# Shaping a minibinder for a Robertkochia sigma factor sensor

The target is a Robertkochia protein annotated as a sensor of an ECF-type sigma factor, possibly just one domain of it. The binding site is mostly helical, mixing nonpolar and charged side chains, with loops at its edges.

Target sequence: MKHLLKISCILAFMFTFAGYAQIHDEEAKLIQEAFGVDKKDMLMMYMALPDDEATVFWPIYDAYTGEKNKLGMERYQILKDYAANYESLSADQADDLTTRLLKNNMAIEKLQLKYYNKMKKAVNPLQASKFIQVEKYIESTMRVRLQNNIPFIGEAGQLKG

Starting binder, 87 residues: MSERFREFLKALLKIQKKYKEKGKSAESEEEVERIVEEAEREMDEVFERYATSEEERFDFKFILTIAKELLSLELNAILLERQRRRR

The predicted pose of the binder on its target:
Amino acid sequence: MKHLLKISCILAFMFTFAGYAQIHDEEAKLIQEAFGVDKKDMLMMYMALPDDEATVFWPIYDAYTGEKNKLGMERYQILKDYAANYESLSADQADDLTTRLLKNNMAIEKLQLKYYNKMKKAVNPLQASKFIQVEKYIESTMRVRLQNNIPFIGEAGQLKG
Amino acid sequence: MSERFREFLKALLKIQKKYKEKGKSAESEEEVERIVEEAEREMDEVFERYATSEEERFDFKFILTIAKELLSLELNAILLERQRRRR
Repeated sequence: MKHLLKISCILAFMFTFAGYAQIHDEEAKLIQEAFGVDKKDMLMMYMALPDDEATVFWPIYDAYTGEKNKLGMERYQILKDYAANYESLSADQADDLTTRLLKNNMAIEKLQLKYYNKMKKAVNPLQASKFIQVEKYIESTMRVRLQNNIPFIGEAGQLKG
Repeated sequence: MSERFREFLKALLKIQKKYKEKGKSAESEEEVERIVEEAEREMDEVFERYATSEEERFDFKFILTIAKELLSLELNAILLERQRRRR
């Protein structure tokens, strides 16, 4: 009985290792940890908040990044799926990837509105608006640079339906 | 977690730290651009060293692109802050 239970626990642990989605999540967490500090430092330079405002603002920003990480991981996977299939993309794949991307964009906008309202309440509307402007600036430059590495539909072949 | 991915990420972060420090003395957009270009060449060399399989190239390229853009954005932010202080 004891040996059978211990063997069962070992096998259950080995099968949870087969959940390689966690390995991808762990890679995404390392990426976020590595670059999240650099992004926050840059945002600190752009925001240039007085100490009293910084004390209340940055904890709200940290909570925002915690929620945004899941949406960022989703976007990464959408882009990876596109990059793997763009040369022979079917109409159904194009519809799926486009829908997922647009829904992800909408979810990010909704999250940003939520945290704009939290920052507005904690600090004021001008600083909360400045955060959105800087966040959008960073997102836009990143999106352009990432897109330069990803072909448009039809650049390397014909779309498949 | 791939050990090669961890080593690649560490190498990129080391380059970012090195060139972030170099960029603190930059006084013009042209100087920032030159420093960024030098950093990107070094990052490209590290990428080619580590990204040896086709499956790894997308993930490594994605991270490479992020590392490059964050460095460029940060050096320009440092320049902006210095220009504001000189007023």

Every structure here is computed, and every binding outcome is inferred from those models without measurement. Each candidate makes swaps in the binder and is compared with the baseline, the best design so far.

## The middle of the third helix

The first candidate changes glutamate 40 to lysine, phenylalanine 47 to lysine and glutamate 74 to leucine, for a predicted gain. Glu74 lies against target Met45, close to the like charges of Asp38 and Asp41, whereas leucine packs on target Asp38 and Met42. Position 40 loses its salt bridge to target Arg145, and neither lysine makes steady contact. Relief of repulsion at 74 is plausible, though not isolated. All three swaps enter the baseline.

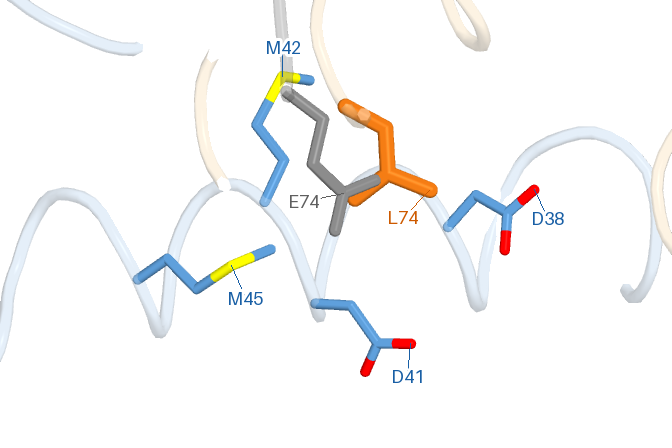
Glutamate 74 to leucine near target Asp38, Asp41, Met42 and Met45, with the old side chain gray, the new orange and the target blue. These views use one predicted model apiece and draw its polar contacts as dashes; the description keeps to bonds found in a majority of the models.

Changing alanine 67 to glutamine underperforms in silico. Alanine grazes target Phe35, and glutamine only brushes that ring and Ala34. A larger polar group may suit this nonpolar spot poorly, but the contacts say little.

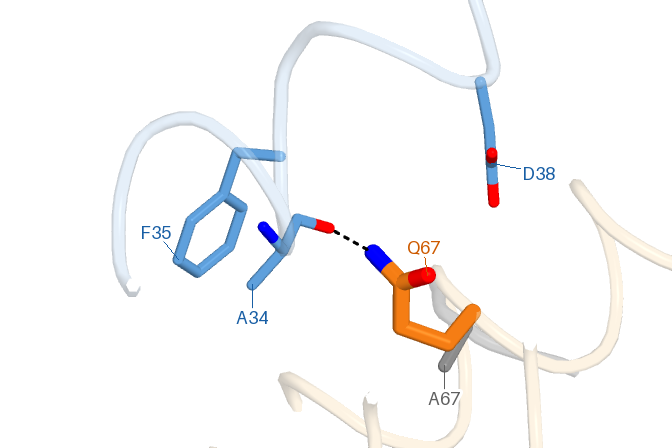
Alanine 67 to glutamine beside target Ala34, Phe35 and Asp38.

With leucine 9 to isoleucine and leucine 70 to arginine, predicted binding is much weaker. Either residue at 9 rests on target Leu30. Arg70 keeps leucine's contacts with target Phe35, Lys39 and Met142 and hydrogen-bonds to the Phe35 backbone, but brings positive charge near Lys39, a possible cause of the loss.

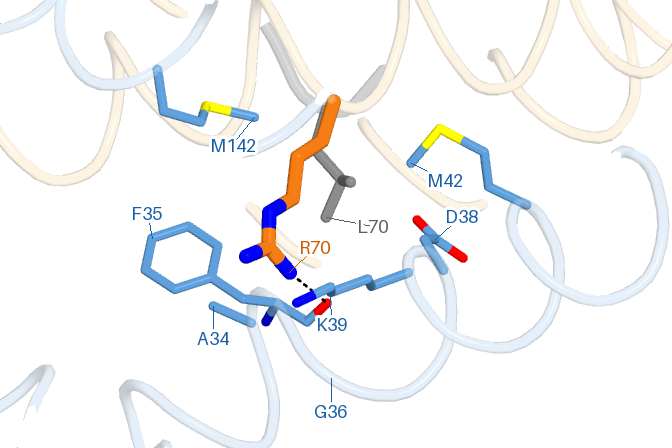
Leucine 70 to arginine among target Phe35, Lys39 and Met142.

## Around target Tyr76 and Arg145

Pairing lysine 61 to arginine with phenylalanine 62 to aspartate produces a large predicted loss. Arg61 extends lysine's contact with target Gly161 to Asn149 and the Lys160 backbone. Asp62 hydrogen-bonds to target Asn149 but gives up phenylalanine's packing on Tyr76 and Leu146, and binder Phe58 also loses contacts. Replacing an aromatic ring with a small acid is the likelier culprit.

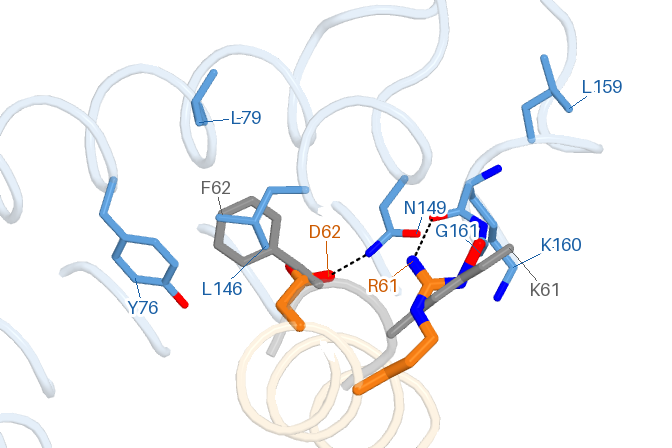
Lysine 61 to arginine and phenylalanine 62 to aspartate near target Tyr76, Leu146, Asn149 and Gly161.

Taking glutamate 69 to isoleucine is predicted to be deleterious. Isoleucine still lies against target Met142 and Arg145 and adds Thr141, but cannot form glutamate's salt bridge to Arg145. Here the charge pair seems worth more than extra packing.

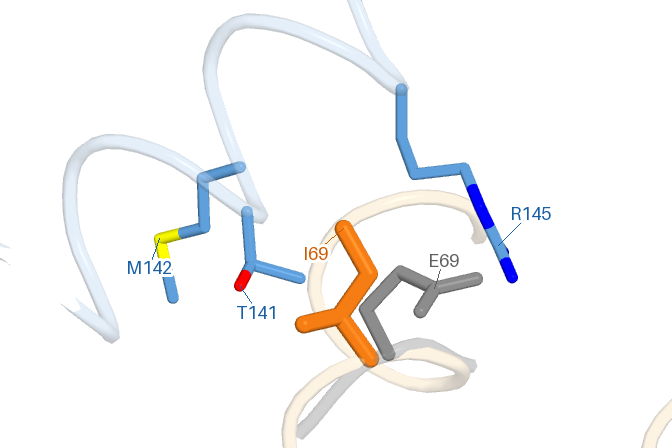
Glutamate 69 to isoleucine beside target Thr141, Met142 and Arg145.

Swapping phenylalanine 58 to methionine yields a poorer predicted binder. The ring sits against target Tyr76, Lys80 and Ala83, while methionine leaves them for Leu159. This patch appears to prefer a broad, rigid side chain to a flexible one.

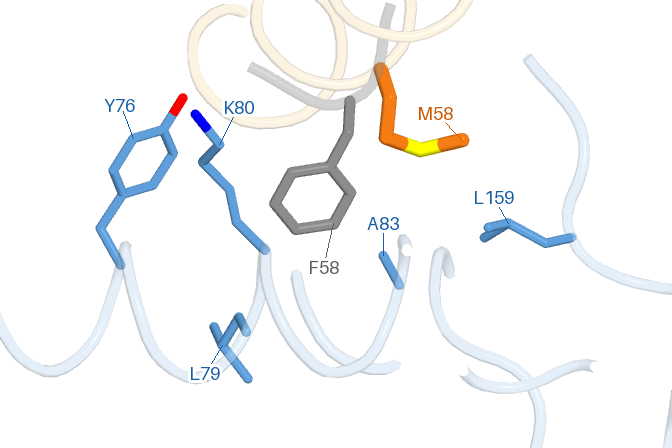
Phenylalanine 58 to methionine with target Tyr76, Lys80, Ala83 and Leu159.

## Along target Phe35 and Met42

Combining serine 2 to aspartate, lysine 10 to asparagine and isoleucine 63 to methionine is predicted to be neutral. Position 2 still only skims target Glu27, Asn10 settles against target Leu30, and methionine takes over isoleucine's nonpolar contact with target Phe35. The baseline stays.

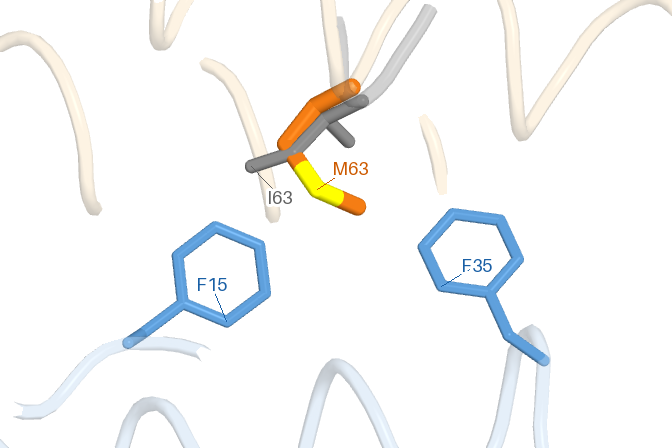
Isoleucine 63 to methionine beside target Phe35.

Changing lysine 10 to glutamate and leucine 70 to glutamate leaves predicted binding about the same, so neither is kept. Position 10 loses its faint contacts. Glu70 stays on target Phe35 but trades Lys39 and Met142 for Met42 and the like-charged Asp38. Its tolerance suggests that arginine's trouble lies in its positive charge or length, more than in polarity itself.

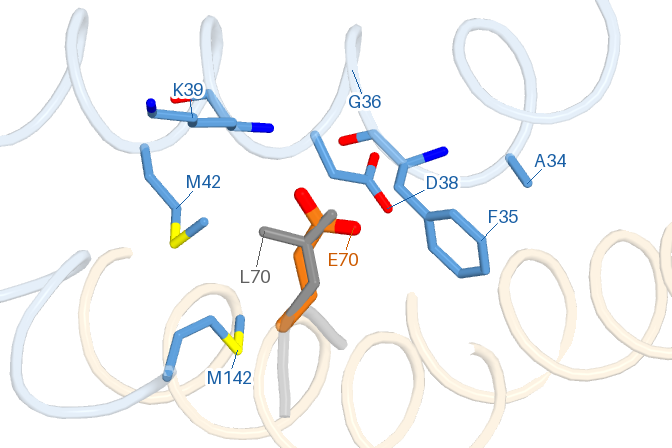
Leucine 70 to glutamate near target Phe35, Asp38 and Met42.

Replacing the side chain one turn along, leucine 73 to asparagine, weakens predicted binding. Leucine nestles among target Met42, Tyr137 and Ile138. Asparagine keeps only Met42 and adds a hydrogen bond to target Thr141, which apparently cannot repay the lost hydrophobic contact.

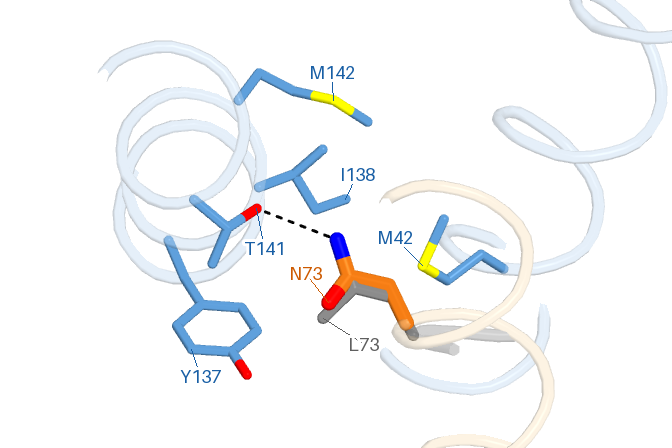
Leucine 73 to asparagine among target Met42, Tyr137, Ile138 and Thr141.

## The first helix and the Lys80 patch

Together, phenylalanine 5 to asparagine, leucine 9 to methionine and lysine 10 to glutamate make no clear difference in silico. Position 9 shifts from target Leu30 to Ile31, while Asn5 and Glu10 merely graze the target. This edge seems forgiving, and the baseline is unchanged.

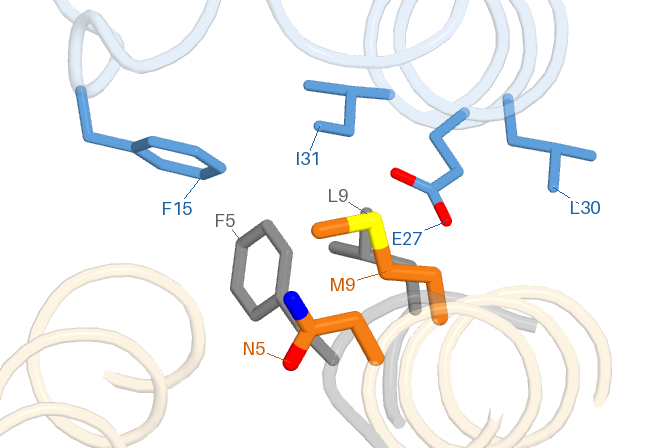
Leucine 9 to methionine and phenylalanine 5 to asparagine near target Glu27, Leu30 and Ile31.

A candidate with phenylalanine 5 to alanine, glutamate 55 to lysine and aspartate 59 to leucine performs like the baseline in silico and is set aside. Both salt bridges to target Lys80 disappear, as does Asp59's hydrogen bond to target Tyr76. Instead, Leu59 lies on target Leu79 and Lys80, and Lys55 on Ala83 and Ala84, while Ala5 hardly engages. Binder Phe58 moves to target Tyr82 and Tyr86, so new packing may offset the lost polar bonds.

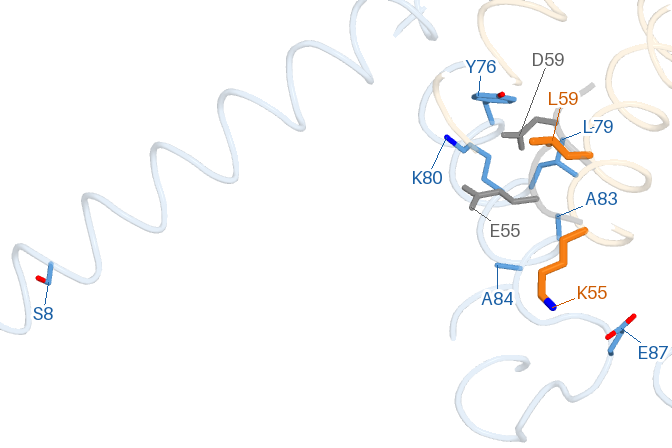
Aspartate 59 to leucine and glutamate 55 to lysine near target Tyr76, Leu79, Lys80 and Ala83.

## Between target Phe35 and Leu146

Changing isoleucine 66 to methionine is predicted to be neutral and is not adopted. Both side chains reach target Phe35 and Leu146, suggesting that either nonpolar shape will do.

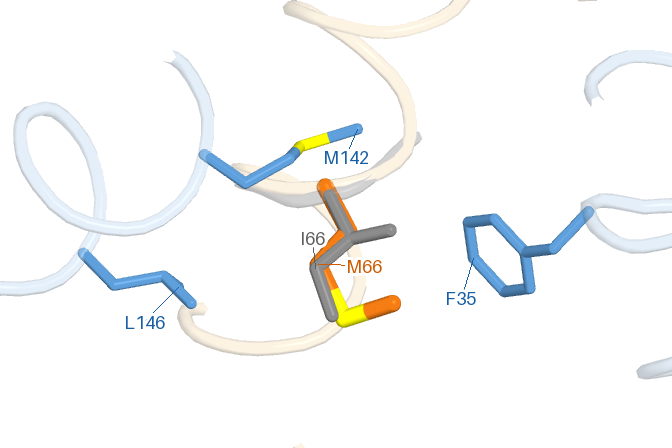
Isoleucine 66 to methionine with target Phe35, Met142 and Leu146.

Next, phenylalanine 5 to tyrosine with leucine 70 to arginine strongly underperforms in silico. Neither ring at 5 makes steady contact. Arg70 again hydrogen-bonds to the backbone of target Phe35 and approaches Lys39, this time losing the packing on Phe35. Two large predicted losses with different partners implicate arginine, although it is never tried alone.

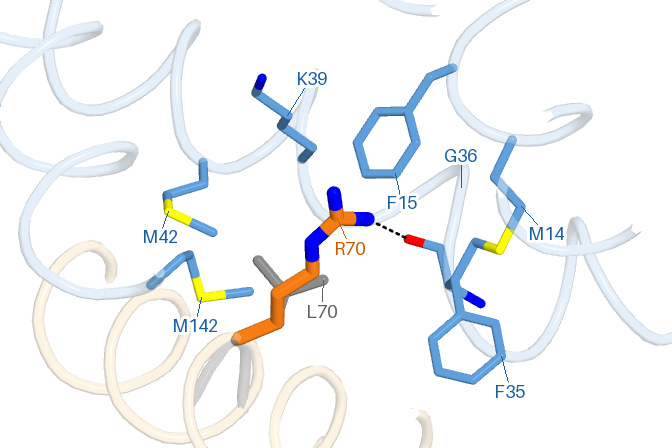
Leucine 70 to arginine beside target Phe35, Lys39 and Met142.

The trio of phenylalanine 62 to tyrosine, glutamate 69 to lysine and alanine 77 to methionine makes a much poorer predicted binder. Tyr62 preserves the contacts with target Tyr76 and Leu146, and Met77 adds target Met42 to alanine's contact with Tyr46. Lys69 forfeits the salt bridge to target Arg145. That echoes the isoleucine result, though the other swaps may share the blame.

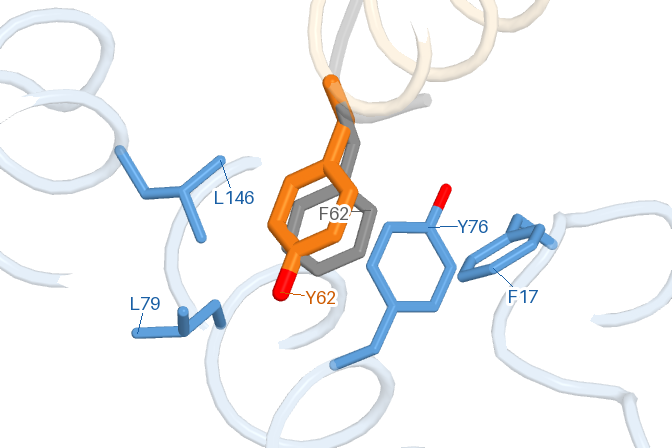
Phenylalanine 62 to tyrosine near target Tyr76, Leu79 and Leu146.

## The flanks of the third helix

On its own, lysine 61 to leucine is predicted to be beneficial and joins the baseline. Lysine touches target Gly161, whereas leucine tucks against Asn149, Leu159 and Lys160. Binder Arg57 also gains a hydrogen bond to the target's Leu159 backbone, while binder Glu55 lets go of target Lys80. An uncharged, nonpolar side chain probably seats this target loop better.

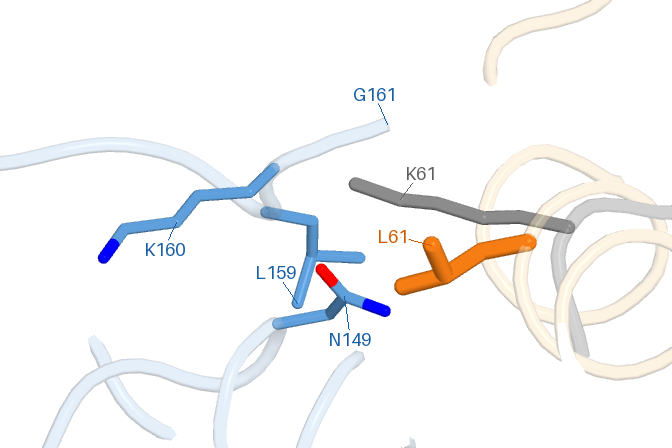
Lysine 61 to leucine against target Asn149, Leu159, Lys160 and Gly161.

Adding isoleucine 63 to methionine and glutamate 81 to tyrosine outperforms that baseline in silico, and both are kept. Position 63 still contacts target Ile31 and Phe35, and position 81 still contacts target Met45. Tyrosine may cover methionine better than an acid does, and Met63 appeared earlier in a neutral candidate. However, contacts from the binder's first helix also shift, so the credit remains uncertain.

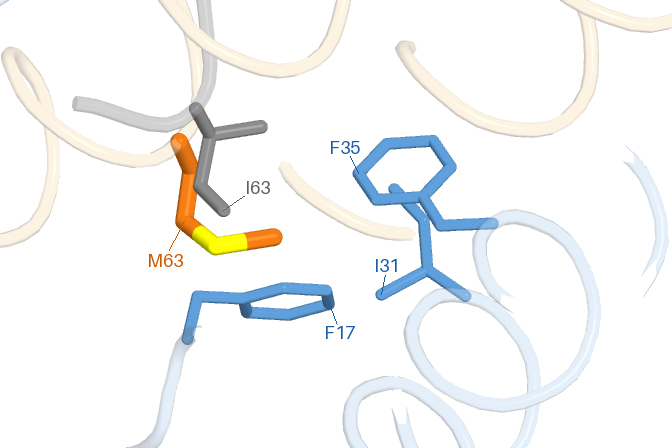
Isoleucine 63 to methionine beside target Ile31 and Phe35.

## What the target favors

That candidate is the overall best, with much stronger predicted binding than the start and a confidently modelled interface. It carries Lys40, Lys47, Leu61, Met63, Leu74 and Tyr81.

Final binder: MSERFREFLKALLKIQKKYKEKGKSAESEEEVERIVEEAKREMDEVKERYATSEEERFDFLFMLTIAKELLSLLLNAILLYRQRRRR

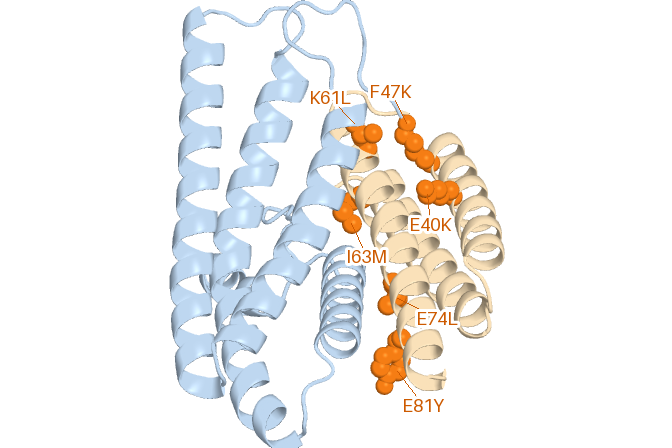
The final complex, with the target pale blue, the binder pale orange and changed side chains as orange spheres.

The predictions favor an interface carried by the binder's third helix. They support phenylalanine at 58 and probably 62 against target Tyr76, leucine at 61 against the Leu159 loop, glutamate at 69 for target Arg145, and leucine at 73 beside target Met42 and Tyr137. Positions 63 and 66 accept isoleucine or methionine against target Phe35. Leu74 and Tyr81 look useful, though only as parts of combinations, and the binder's N-terminal edge appears tolerant.

The models argue against methionine at 58, glutamine at 67, losing the acid at 69 and asparagine at 73. Less directly, they disfavor aspartate at 62 and arginine at 70, where new hydrogen bonds fail to rescue predicted binding.